# Substitutions in a minibinder against a Sulfurimonas Nudix hydrolase domain-containing protein

The target is a Nudix hydrolase domain-containing protein from Sulfurimonas.

Target sequence: MDKFVVGFAFTEDGNSVLLIKKNRPEWQAGCLNGVGGKIEGGETPDQAMIRECLEETGLYLDWSCRGLMKGKNNDGAIFQCHIFYAHDNGIENFQQMEDEILNIYPTNLLWMREKVDNLRFLIPYGCHNDSKPFMTLTY

Starting binder sequence: DKLEKILEILRPFFKEEGEEFLLPIIEDIIKDAESGGEVPTVEKSEKNGIPTITIRFYEKEDEDDDDDDDKELIFSITFTFPKK

Here is the predicted structure of the unmutated complex.
Amino acid sequence: MDKFVVGFAFTEDGNSVLLIKKNRPEWQAGCLNGVGGKIEGGETPDQAMIRECLEETGLYLDWSCRGLMKGKNNDGAIFQCHIFYAHDNGIENFQQMEDEILNIYPTNLLWMREKVDNLRFLIPYGCHNDSKPFMTLTY
Amino acid sequence: DKLEKILEILRPFFKEEGEEFLLPIIEDIIKDAESGGEVPTVEKSEKNGIPTITIRFYEKEDEDDDDDDDKELIFSITFTFPKK
């Protein structure tokens, strides 16, 4: 079973979000997604989220786990992806650390963008910095 | 209107839990799914005293197929509301 993390970092007011335009894997190519990647051996999900964010953006953010995606990929492999959120105006100081392009997007304009399909749930769910339920997506 | 009936089920539940701001988000999710041919259902439940809402999205039924049991689940979204 492959385990992943994905993180969505917003400005403190929730009106802008940091997203990455994916080159890999192929099914995400050209689509926006949150920062993230595979959990490596010996890491907790929290450690993986912090590491991926540092590697991709140069930022150190205070991540909260608020959801889980689980199911089977198109090839039948079972996956889990832990869903993280952060709210920090410091996201505007991100660095382009890798070849996949980062930008900050107004959250109310994302409907016009080519993005990974589940972001239509994940971004509206996470943009509020209030007490929130835990959300599970099952495929 | 199926969407209105689902929202009638959800509104008191989210209001009681203090998460009413999620209702417009869920409405938009359901509208988007319906425009893509997905058919939503909603279930209220409780796990170990923790209120839970599950929204399940199914393939739109074939016009030639009269058997409702043939619906295939595409995905589901579950919200769990931690105790106050």

All structures and effects on binding are computed predictions, not measurements.

## 1. Glu19Phe, Ile74Val, Phe75His

The predicted effect of these binder substitutions is negative. Phe19, in helix 2, rests on target Pro133 as glutamate did. In strand 3, position 74 still only grazes target Tyr139, while His75 keeps Tyr139 but loses Phe121. Binder Ile77 also leaves target Phe121, so poorer coverage of this ring may contribute.

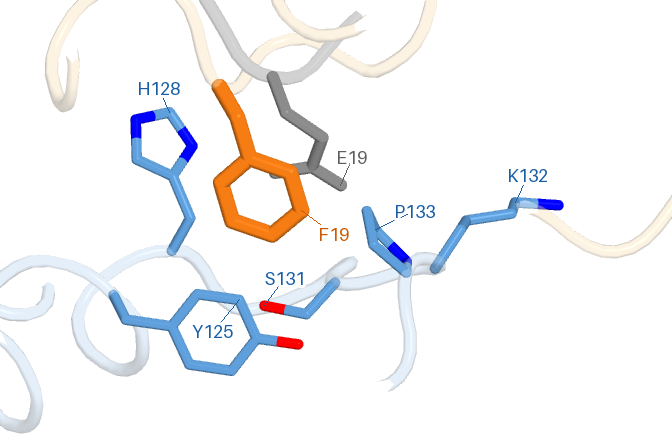
Glu19Phe near target Lys132 and Pro133, with the old binder overlaid on the new pose, the old side chain gray, the new one orange and target residues blue. In every panel, a dashed line is a polar contact in that particular model; only those that persist from model to model count as bonds in the text.

## 2. Glu19Gln, Ile77Gln

This pair has a strongly negative predicted effect, and the binder cannot be placed reliably. Binder Glu19 had touched target Pro133, and Ile77, in strand 3, had rested against target Phe121 and Met135. A polar amide probably suits those nonpolar partners poorly, though the substitutions are not tested separately.

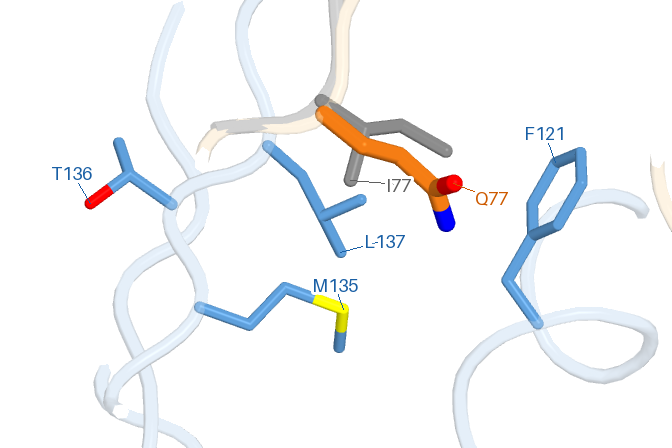
Ile77Gln with target Phe121, Met135 and Leu137.

## 3. Leu22Val, Ile29Val, Phe79Leu

Here the predicted effect is negative. In helix 2, Val22 trades target Pro133 for Tyr125, and Val29 stays on Phe121. In strand 3, Leu79 retains target Tyr125, Pro133 and Met135. Each new side chain is smaller, which may leave the hydrophobic interface less well filled.

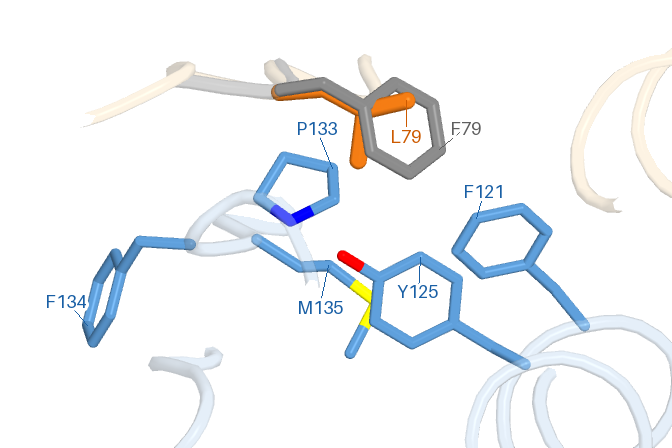
Phe79Leu with target Tyr125, Pro133 and Met135.

## 4. Glu19Asn, Ile25Val

The predicted effect of these helix 2 substitutions is neutral, and they are not kept. Asn19 adds target Lys132 to its Pro133 contact, and the shorter Val25 still reaches target Pro124. The salt bridge from binder Glu38 to target Arg120 disappears, suggesting that it is dispensable.

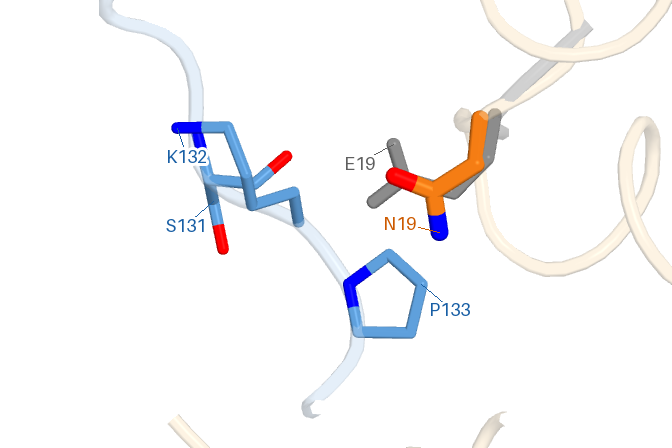
Glu19Asn beside target Ser131, Lys132 and Pro133.

## 5. Ile77Lys, Thr78Asn

The predicted effect is strongly negative, with no dependable model of the complex. Lys77 puts a charge where isoleucine met target Phe121 and Met135. Thr78 had formed a backbone hydrogen bond with target Thr136, and asparagine is less inclined to form a strand. Either could disrupt the pairing of binder and target strands.

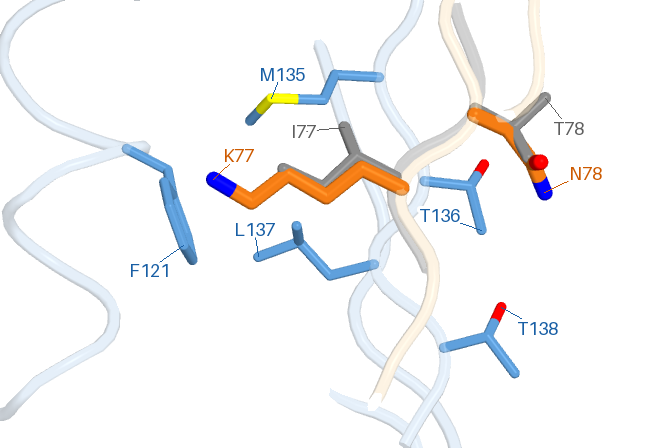
Ile77Lys and Thr78Asn laid onto the earlier pose, with target Phe121, Met135 and Thr136.

## 6. Ile29Met, Phe81Asn

This candidate's predicted effect is negative. Met29 preserves the contact with target Phe121, but Asn81, in the loop after strand 3, only brushes target Pro133, which phenylalanine had covered. The cause could be lost nonpolar surface at 81 or the greater flexibility of methionine.

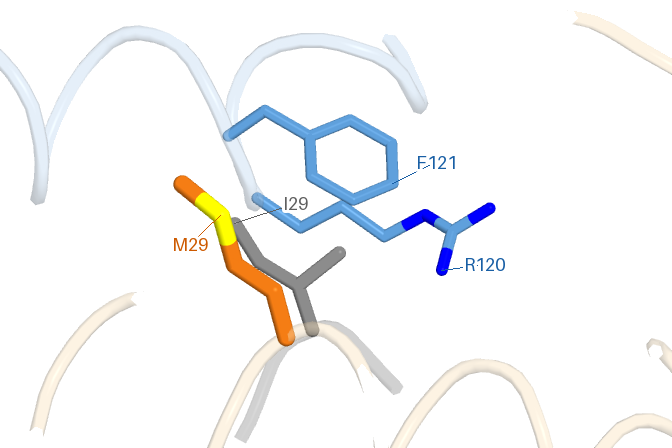
Ile29Met with target Arg120 and Phe121.

## 7. Ser76Arg, Ile77Val

For these strand 3 substitutions, the predicted effect is negative. Arg76 keeps the backbone hydrogen bond to target Thr138 and adds side-chain contact there. Val77 retains target Met135 and gains Leu137 but loses Phe121, perhaps because it is too short.

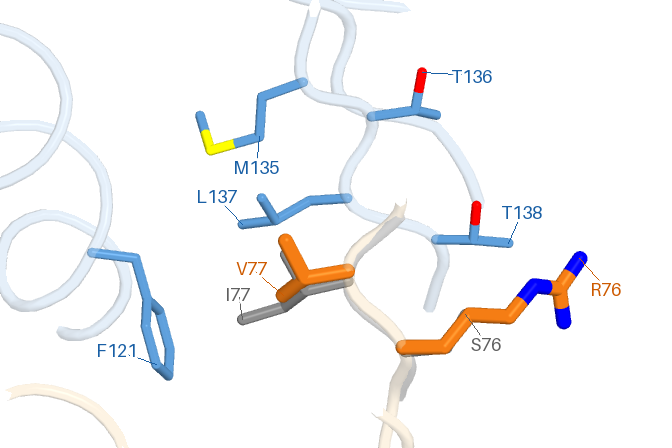
Ser76Arg and Ile77Val with target Phe121, Met135, Leu137 and Thr138.

## 8. Leu22Gln, Phe75Leu

Together these have a negative predicted effect. Gln22 gives up target Pro133 and only skims Tyr125 and Ser131. Leu75 keeps target Phe121 and Tyr139 and adds Leu137. The lost hydrophobic contact at 22 is the likelier cause, despite a new hydrogen bond from binder Glu19 to the backbone of target Lys132.

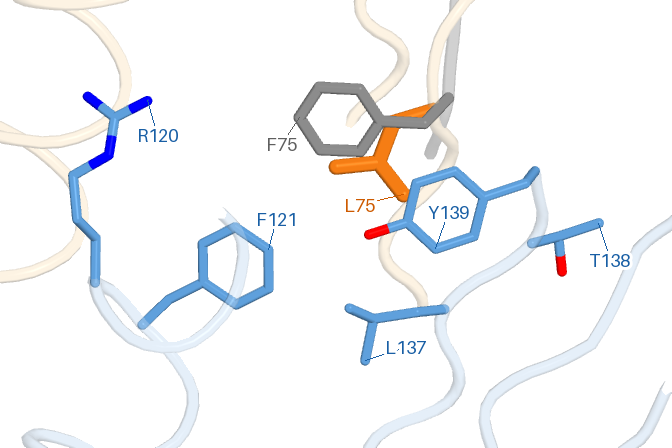
Phe75Leu with target Phe121, Leu137 and Tyr139.

## 9. Glu38Gln, Thr78Leu, Phe81Ser

The predicted effect is sharply negative, and the binder's position becomes uncertain. Gln38, in a loop, lacks the charge that paired with target Arg120. Leu78 replaces a strand-favoring threonine opposite target Thr136, and Ser81 removes the ring that covered target Pro133. Their separate contributions are unknown.

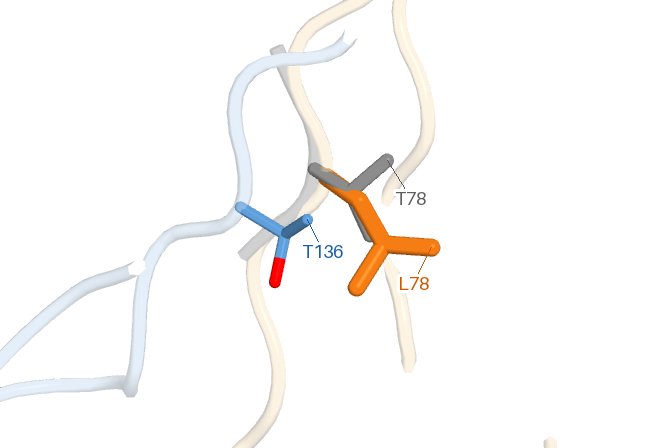
Thr78Leu opposite target Thr136.

## 10. Phe21Asn, Thr80Met

The prediction shows essentially no effect, and the starting design stands. Asn21, in helix 2, largely loses phenylalanine's contact with target His128. Met80 maintains strand 3's hydrogen bond to target Phe134, which involves only backbone atoms. Neither original side chain appears essential.

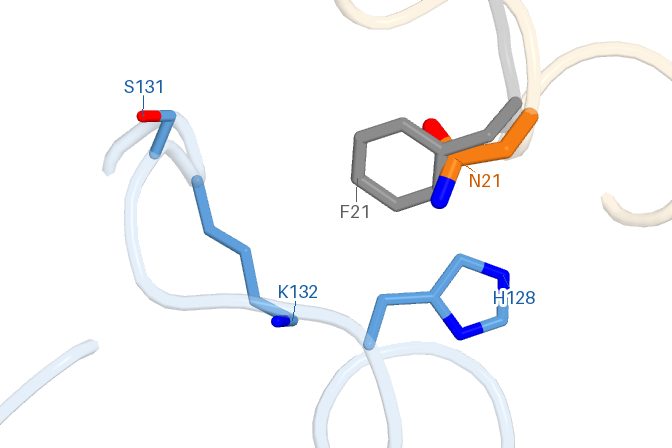
Phe21Asn near target His128.

## 11. Ile25Val, Thr80Ala

The predicted effect is neutral, so neither substitution is retained. Val25 still meets target Pro124, and Ala80 keeps the backbone bond to target Phe134. Position 80 thus seems to tolerate both long and very small side chains.

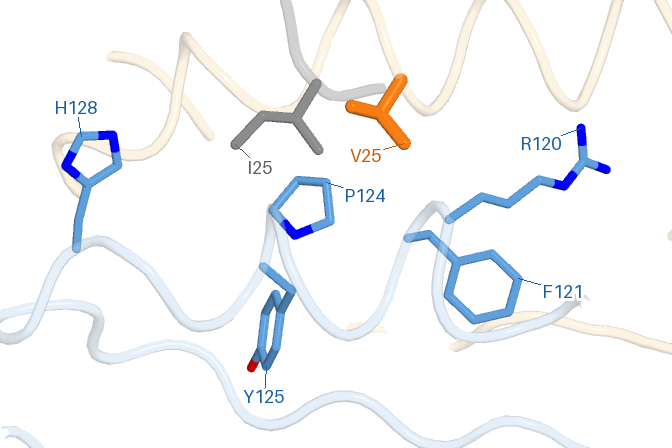
Ile25Val with target Phe121, Pro124 and Tyr125.

## 12. Glu19Tyr, Phe81Leu

The predicted effect is positive, and this candidate becomes the best design so far. Tyr19 extends beyond target Pro133 to Ser131 and Lys132, while Leu81 retains only a faint contact with Pro133. Binder Leu22 gains target Tyr125. The broad tyrosine ring may compensate for the smaller residue at 81 by covering more of the target loop.

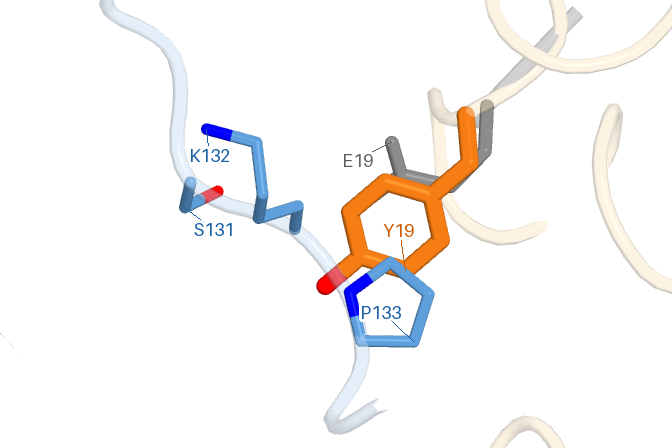
Glu19Tyr beside target Ser131, Lys132 and Pro133.

## 13. Ile25Val, Ile29Tyr

This pair has a positive predicted effect and is carried forward. Val25 now touches target Phe121 as well as Pro124, and Tyr29 reaches target Arg120 as well as Phe121. Binder Phe79 gains Phe121, while Phe75 shifts from it to target Leu137.

Ile25Val appeared in the neutral candidates 4 and 11, which points toward Tyr29, whose ring can lie against both arginine and phenylalanine. The two substitutions may also cooperate.

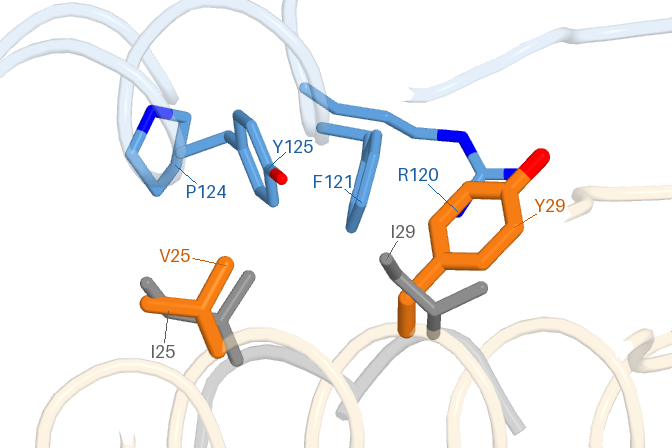
Ile25Val and Ile29Tyr with target Arg120, Phe121 and Pro124.

## 14. Tyr19Asn, Phe75Leu

Against the best design so far, the predicted effect is neutral, and the pair is dropped. Asn19 holds target Pro133 but loses Ser131 and Lys132. Leu75 keeps target Leu137 and Tyr139 but leaves Thr138. Binder Ile26 and Ile77 gain target Phe121 and Leu137, respectively, possibly offsetting the losses.

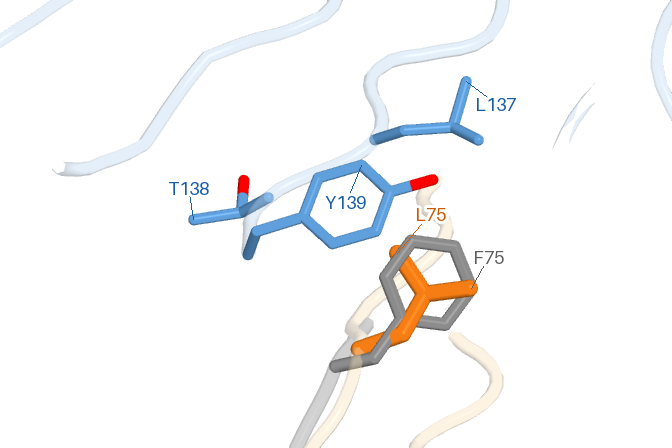
Phe75Leu with target Leu137, Thr138 and Tyr139.

## 15. Glu16Lys, Thr52Ser, Phe75Leu

The predicted effect is positive, and all three substitutions enter the best design so far. Positions 16, in helix 1, and 52, in strand 2, make no lasting target contact before or after. Leu75 touches target Leu137 and Tyr139, and binder Ile26 and Ile77 gain the same partners as in candidate 14. That repacking may pay off when Tyr19 is retained, although Lys16 or Ser52 could act indirectly.

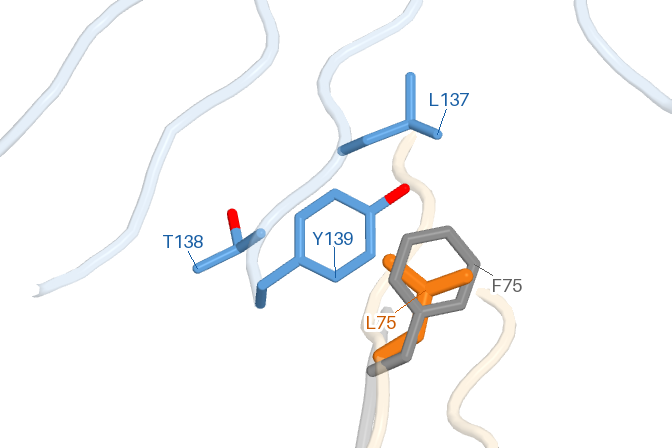
Phe75Leu beside target Leu137, Thr138 and Tyr139.

## 16. Val25Phe, Tyr29Leu, Phe79Leu

These substitutions have a large negative predicted effect. Phe25 keeps target Pro124 but loses Phe121, and Leu29 keeps Phe121 but loses Arg120. Leu79 stays on target Tyr125 and Met135 but also leaves Phe121. Rearranging bulk around Phe121 probably spoils the fit, and Phe79Leu was also part of the unfavorable candidate 3.

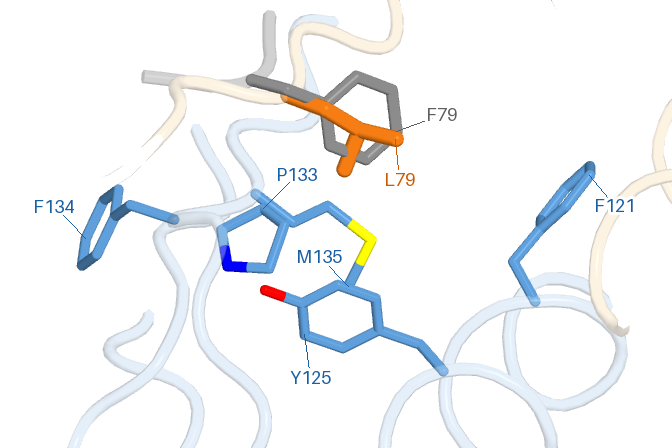
Phe79Leu with target Phe121, Tyr125 and Met135.

## 17. Phe21Arg, Lys84Asn

The predicted effect is negligible, and neither substitution is adopted. Like phenylalanine, Arg21 touches target His128 and Asp130. It adds a salt bridge to Asp130 and hydrogen bonds to the backbone of target Pro124 and Tyr125. Repulsion from nearby target Lys132 and the cost of shedding water may cancel these gains. The binder's terminal residue 84 has no stable target contact either way.

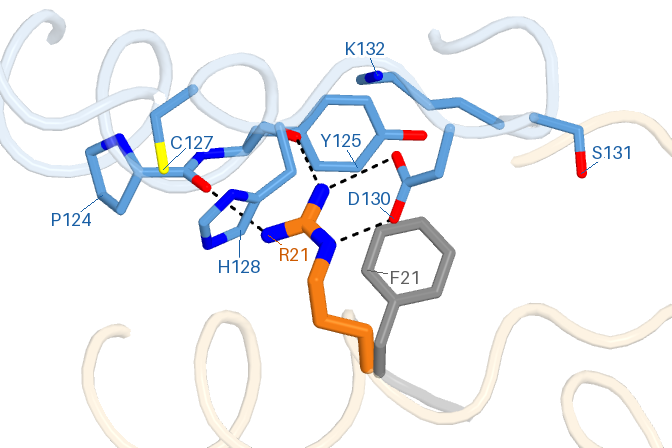
Phe21Arg with target Pro124, Tyr125, His128, Asp130 and Lys132.

## 18. Ile77Met, Thr80Val

The predicted effect is neutral, leaving the best design so far unchanged. Met77 preserves the contacts with target Phe121 and Leu137, and Val80 keeps the backbone bond to target Phe134. Methionine seems to offer the reach and nonpolar character that isoleucine provides.

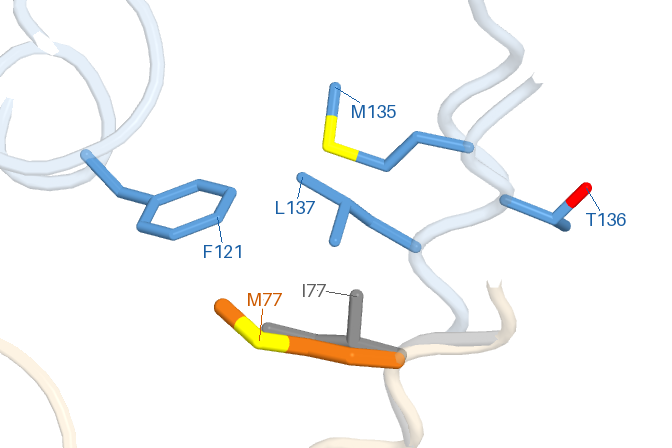
Ile77Met with target Phe121, Met135 and Leu137.

## Final design

Candidate 15 is the best overall, with a confidently modelled interface and a large positive predicted effect relative to the start. It carries Glu16Lys, Glu19Tyr, Ile25Val, Ile29Tyr, Thr52Ser, Phe75Leu and Phe81Leu.

Final binder sequence: DKLEKILEILRPFFKKEGYEFLLPVIEDYIKDAESGGEVPTVEKSEKNGIPSITIRFYEKEDEDDDDDDDKELILSITFTLPKK

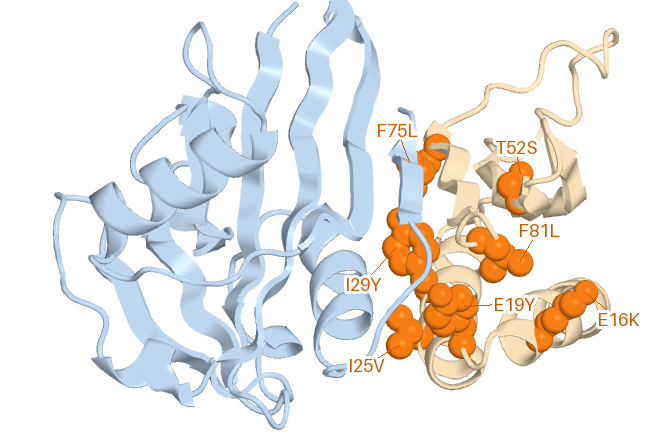
The final complex, with the target pale blue, the binder pale orange and side chains that differ from the start as orange spheres.

## What the predictions favor

The predictions favor a binder strand whose residues 76, 78 and 80 pair through the backbone with target Thr138, Thr136 and Phe134. The intervening side chains are best kept hydrophobic: leucine at 75 for target Leu137 and Tyr139, isoleucine or methionine at 77 for Phe121 and Leu137, and phenylalanine at 79 for Phe121, Tyr125 and Met135.

On helix 2, they favor nonpolar Leu22 against target Tyr125 and Pro133, and Val25 and Ile26 against Phe121. Tyrosines flank this patch, with Tyr19 on the target's Ser131–Pro133 loop and Tyr29 on Arg120 and Phe121. Binder Asp32 keeps its salt bridge to Arg120, whereas the one from Glu38 appears optional. Binder positions 21 and 80 tolerate varied side chains.

The predictions disfavor polar or charged residues at binder position 77, smaller side chains at 77 or 79, replacement of Thr78, and polar residues at 22 or 81. Every candidate combines substitutions, so these position-by-position preferences remain inferences.